The target was the chemotaxis protein CheW from Pleionea.

Target sequence: MIKSLDNHQYLSFLIEEEEYCVNILTVQEIRGWEKTKPIPNSPSYVKGVVNLRGNVIPIVDLRLRFGVQQQEYTATTVVIYLRVQTSSKQQVIGVVVDAVSEVYTIEPNELKPCPEFIGAVDVQYLDAIAVVNESMVAVINMDKVFDIRELQQLAVA

Starting binder sequence: SSVAERFEDLVINVLKFGSPEVRIKVFVALYSQFPEEDRQEIKEILEDDDELEEFLEEARKKLTEEQFEELLEIIEKILKQ

This is the structural model for those sequences.
């Protein structure tokens, strides 16, 4: 039985060789990049919207959001589709990352508060860190990274 | 069916990203989130020789030979549950 899979599993991905993760229950699917319909006057990291099985979904580039240089988008570019919750409604956004990395089981007592870091990792966007197999992985809070309500409004446009 | 389409999308896309070991872990984690009713419907599709053959024929068009062999392993895991 594969069930007992609990909500302690995290999907990790890479941004510039650094490993970040989200709770896997928030992941709806993973797909290759598809051409978006641009949204006028949006931030540069908002790449536009796609139509996924009748749903209009905003696509944001997480690498650009962290200030990383954009690379060319190809069919092998990874987009992770995440369920995000606003106060009134669940929405889906697609986030572009460099690569899918691992699936970790991280028990709640293994999650540590974010220490102050020197370097590229901006702790204001993180909920926690964990050390798995002597490697650091950071748990991202997408509500801190993006204004989900603003993205929802843009997607309706 | 929309369940069959979502399953195909899951498998095809998961097999294109990550190492083989990670692909299986990601598949298991995401597939476990399907409602039990949907997983049962997928099992019935995979158990029907004609539907399975049609599914595999379409998948072969979208996968490399290595990815296709991984698909067969995934199907075997599903059917053994």

All structures and binding effects described here were predicted by computation, and none was measured in a laboratory.

## Mutant 1

G18→V gave a large predicted gain over the starting binder. The loop glycine had only grazed target V100, whereas valine packed against it, probably filling a small hydrophobic gap. In helix 2, binder V26, A29 and L30 also gained contacts with target L11, V103 and I30, respectively. The replacement was carried forward.

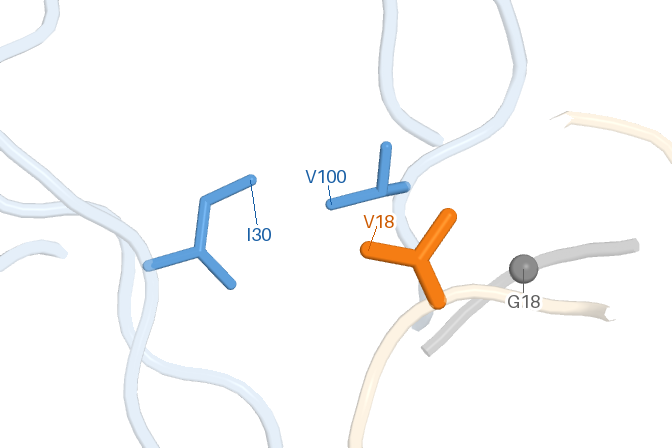
G18→V beside target I30 and V100, with the old side chain in gray, the new one in orange and target residues in blue. Here and below, any dashes link polar atoms that lie close in one sampled model; the text goes by what most predictions agree on, which may be fewer bonds.

## Mutant 2

K25→W came out far behind the best design so far in the prediction. The helix 2 lysine had formed a salt bridge with target E102 and a hydrogen bond to the V103 backbone. Tryptophan made neither, lying against target K3, Q9 and V103 as the binder shifted. Its packing apparently could not replace those polar contacts.

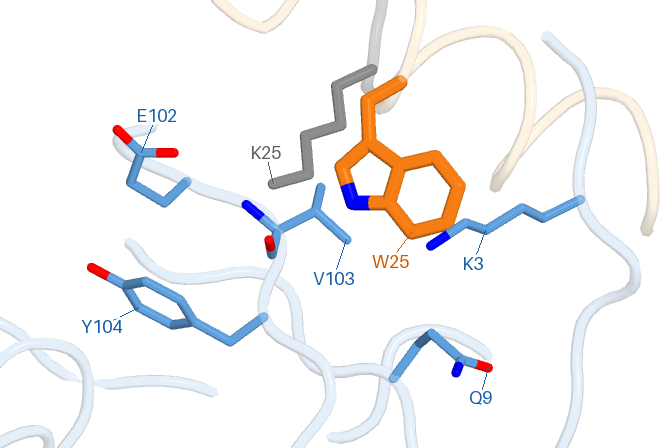
K25→W with target K3, Q9, E102, V103 and Y104.

## Mutant 3

V18→Y was predicted to impair binding greatly. Tyrosine reached beyond target V100 to I30 and S101, but binder V22 and V26 lost their packing on target S101 and L11. The ring was probably too large for the space that valine filled.

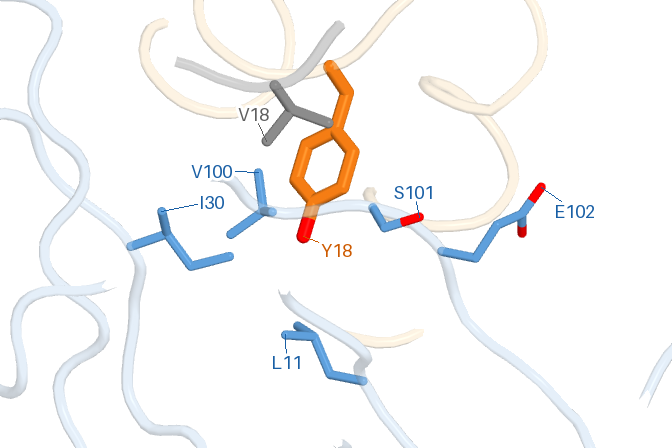
V18→Y with target L11, I30, V100, S101 and E102.

## Mutant 4

N13→Q + V18→I + K25→M produced a large predicted loss. The mutant could not be placed reliably on the target, so its contacts were unknown. Methionine could not have kept the lysine's salt bridge to target E102, but the three effects were not separable.

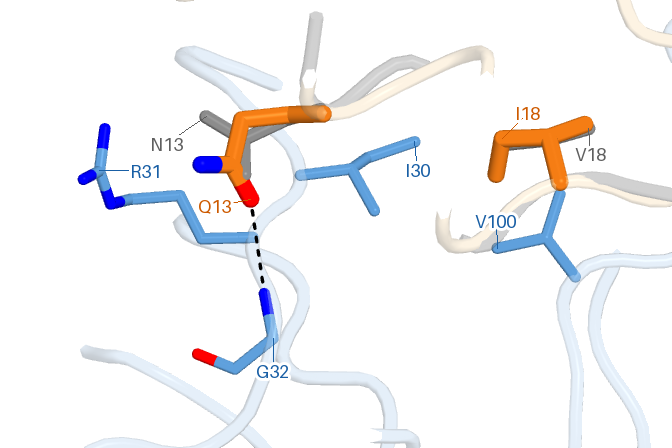
N13→Q and V18→I with target I30, R31, G32 and V100.

## Mutant 5

With N13→T + F17→M + E36→D, the binder fell far behind in the prediction. In helix 1, threonine added target I30 to the R31 contact, and methionine extended phenylalanine's patch of target R31, G32 and T76 to T77 and V78. Position 36, in helix 3, made no lasting contact in either form. Binder V22, V26 and A29 each lost a contact, so gains along helix 1 may have come at the expense of packing elsewhere.

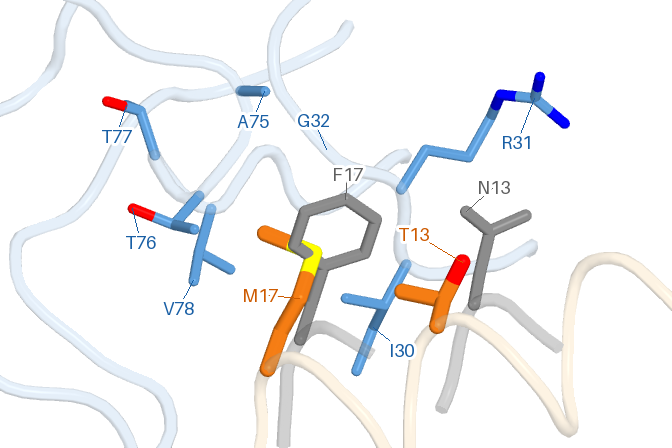
F17→M and N13→T with target I30 to G32 and A75 to V78.

## Mutant 6

D9→E + V26→S + E36→S led to a large predicted loss. Glutamate kept the salt bridges from helix 1 to target R31 and R53, and position 36 stayed off the interface. Serine, however, only brushed target L11 and V103, against which valine had packed. That weakened hydrophobic contact was a plausible cause, although it was not tested alone.

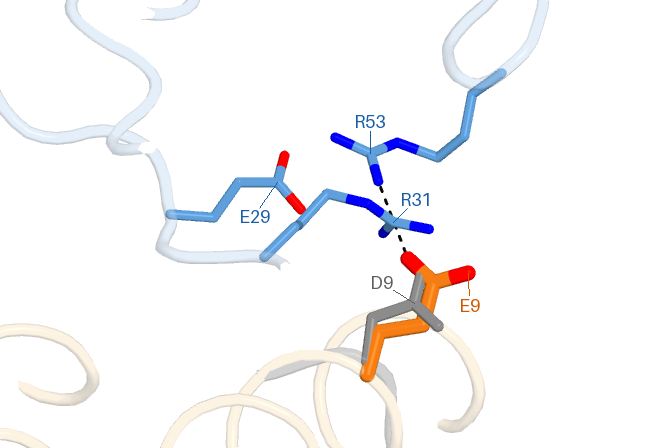
D9→E with target E29, R31 and R53.

## Mutant 7

V22→G left predicted binding essentially unchanged and was not kept. Glycine gave up most of the loop's packing on target S101 and E102, but binder S19 gained hydrogen bonds to the target V100 backbone, which may have compensated.

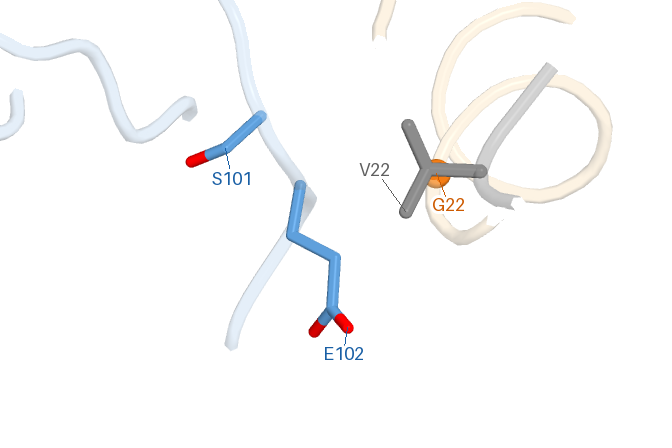
V22→G with target S101 and E102.

## Mutant 8

V22→R came out behind in the prediction. Arginine retained valine's packing and added a salt bridge with target E102 and a hydrogen bond to the S101 backbone. These contacts did not explain the loss, and showed that an extra charge pair need not help.

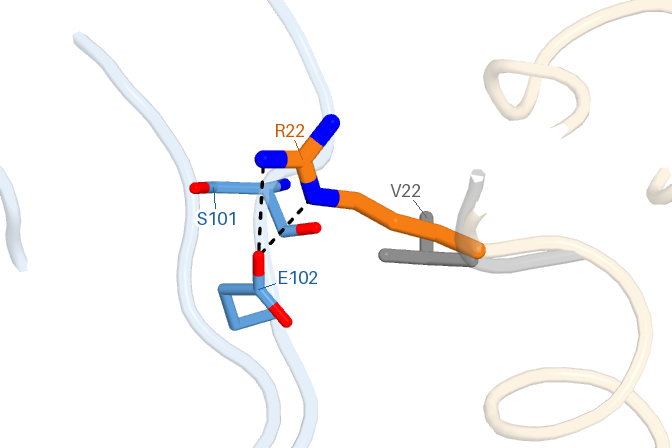
V22→R with target S101 and E102.

## Mutant 9

N13→G was predicted to improve binding. Asparagine had packed on target R31, while glycine made only a glancing contact with I30. Although some packing was lost at binder positions 22, 29 and 30, binder E5 and R6 now rested on target R53, and binder L10 on target E29. Removing the side chain probably let helix 1 settle closer. This mutant, carrying V18 and G13, became the best design so far.

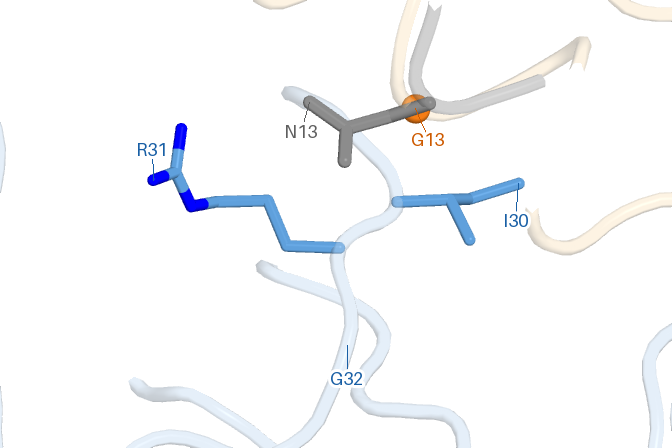
N13→G with target I30, R31 and G32.

## Mutant 10

G13→N + A29→L + Q33→N showed a large predicted loss. The restored asparagine packed on target I30 and R31, while binder E5 and L10 lost their new contacts, consistent with helix 1 being held away again. In helix 2, leucine reached beyond alanine's partner, target I24, to Q9, L11 and V103. N33 kept glutamine's hydrogen bond to the target I24 backbone but lost the contacts with target L25 and R83. Each replacement's share of the loss was unresolved.

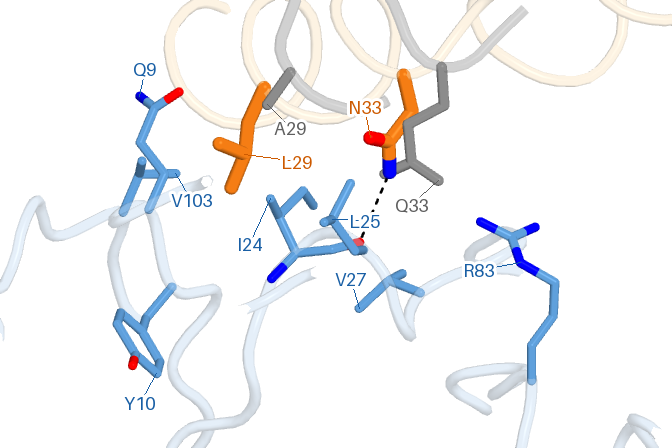
Q33→N and A29→L with target Q9, Y10, I24, L25, V27, R83 and V103.

## Mutant 11

E5→R + F17→W + V22→L finished behind in the prediction. Arginine largely withdrew from target R53, possibly through charge repulsion. Tryptophan gained target I30 and A75 but lost V78, and leucine added target S101 to valine's E102 contact. Binder V18 and V26 lost their packing on target V100 and V103, suggesting that the larger side chains disturbed the fit.

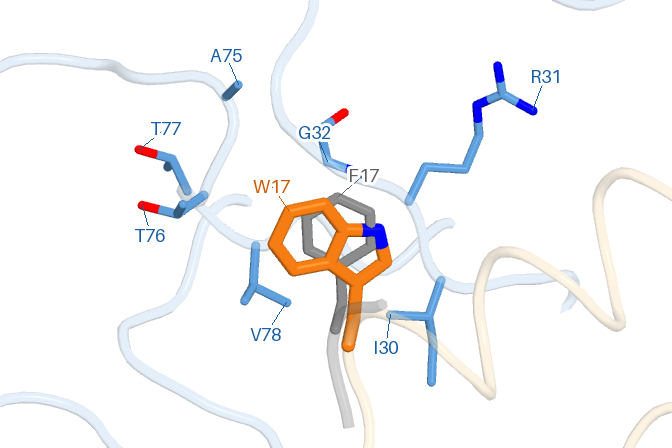
F17→W with target I30 to G32 and A75 to V78.

## Mutant 12

L30→D was predicted to impair binding severely. The helix 2 leucine had packed on target I24 and V27, which aspartate hardly reached. The salt bridge from binder K25 to target E102 also disappeared. A short, charged side chain appeared poorly suited to this hydrophobic patch, particularly with the acidic target E29 nearby.

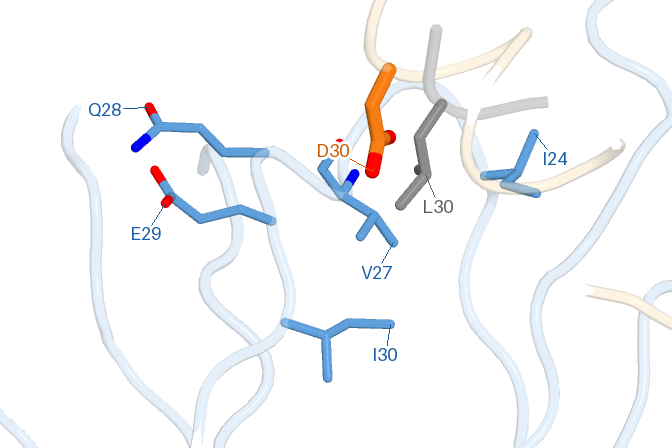
L30→D with target I24 and V27 to I30.

## Mutant 13

A29→E made no appreciable difference to the prediction and was not kept. Glutamate preserved alanine's contact with target I24 and added packing and a hydrogen bond with target Q9. Binder V26 and L30 lost contacts with target V103 and I24, perhaps cancelling the benefit.

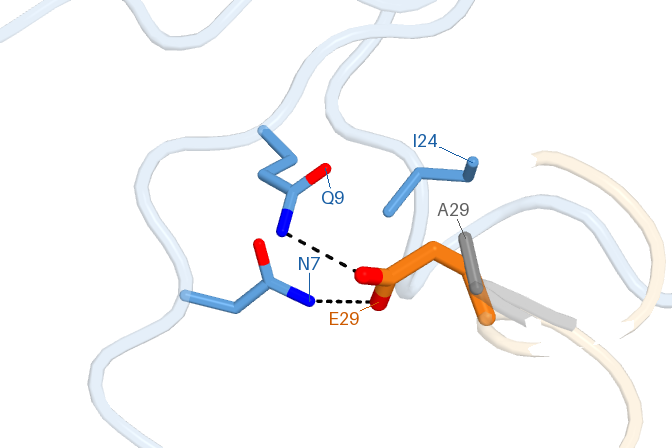
A29→E with target N7, Q9 and I24.

## Mutant 14

D9→I + A29→E + L30→A came out far behind in the prediction, and no dependable binding arrangement emerged. Because A29→E had been neutral alone, the other replacements were the likelier causes. Isoleucine could not form aspartate's salt bridges to target R31 and R53, and alanine offered less surface than leucine to target I24 and V27.

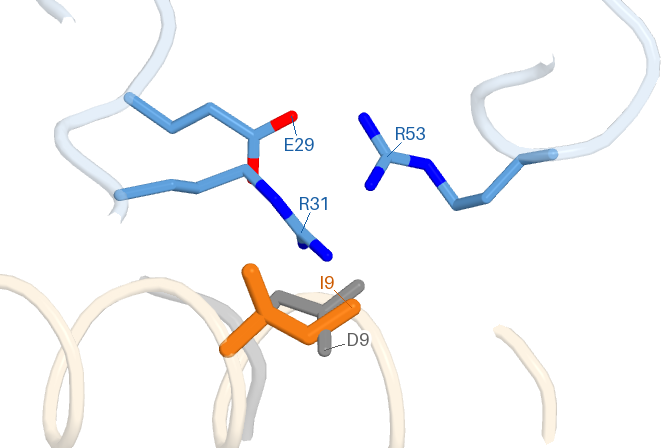
D9→I with target E29, R31 and R53.

## Mutant 15

For D9→E + L10→E + F17→H, the result was a large predicted loss. Binder E9 kept both salt bridges, but E10 replaced a neutral contact with a second negative charge beside target E29. Histidine gained a hydrogen bond to the target G32 backbone while losing phenylalanine's contact with V78. Charge repulsion and reduced hydrophobic packing may both have contributed.

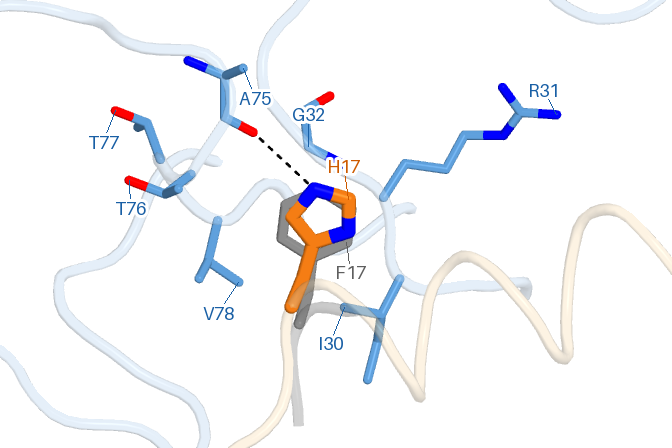
F17→H with target I30 to G32 and A75 to V78.

## Mutant 16

F17→L + K25→Y + V26→E was predicted to impair binding greatly, and its position on the target was uncertain. The replacements removed the ring that lay on target R31 and G32, took away the charge paired with target E102, and put an acid where valine had met target L11 and V103. Any of these could have been responsible.

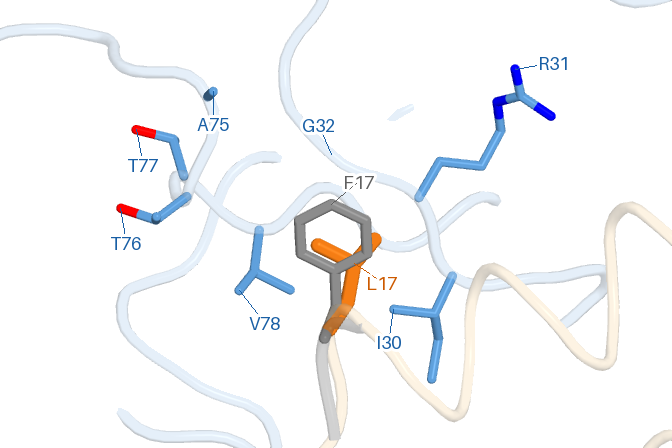
F17→L with target I30 to G32 and A75 to V78, with the mutant overlaid on the earlier design's pose.

## Mutant 17

V22→I + V28→F + Q33→N came out ahead in the prediction, and all three were kept. Isoleucine extended the loop's packing from target E102 to V100 and S101. Position 28, in helix 2, made no persistent target contact before or after. Asparagine lost glutamine's hydrogen bond to target R83, but kept the L25 packing and bonded to the backbones of both I24 and V27. Binder A29 and L30 regained contacts with target V103 and I30. No replacement could be credited alone, and Q33→N had also been part of the unfavorable mutant 10.

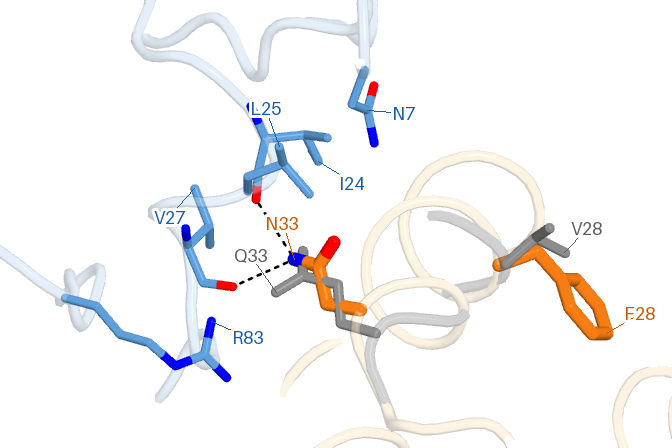
Q33→N and V28→F with target N7, I24, L25, V27 and R83.

## Overall design and target preferences

The best design overall carried N13→G + G18→V + V22→I + V28→F + Q33→N. It came out far ahead of the starting binder in the prediction, and its interface was modelled with confidence.

Final binder sequence: SSVAERFEDLVIGVLKFVSPEIRIKVFFALYSNFPEEDRQEIKEILEDDDELEEFLEEARKKLTEEQFEELLEIIEKILKQ

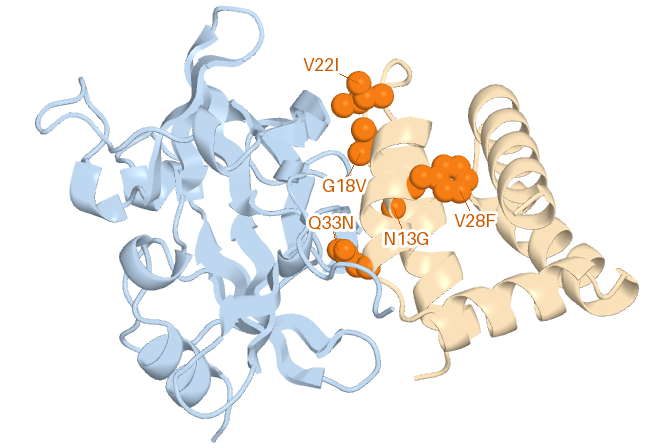
The final complex, with the target in pale blue, the binder in pale orange and side chains that differ from the start as orange spheres.

The predictions favored a close fit of compact hydrophobic side chains, flanked by charge pairs. The clearest preferences were for valine at binder position 18 against target V100, glycine at 13, lysine at 25 for target E102, and leucine at 30 on target I24 and V27. Combined mutants gave weaker support for an acid at binder position 9 between target R31 and R53, leucine at 10, phenylalanine at 17 over target R31, G32 and T76, and valine at 26 on target L11 and V103. Isoleucine at 22 and a backbone-bonding asparagine at 33 suited the final combination, while position 29 accepted alanine or glutamate.

The predictions disfavored large aromatic rings at binder positions 18 and 25, arginine at 22 and aspartate at 30, and probably also polar residues at 26 and further negative charge beside target E29. New contacts at one position were often of no predicted benefit when packing was lost elsewhere.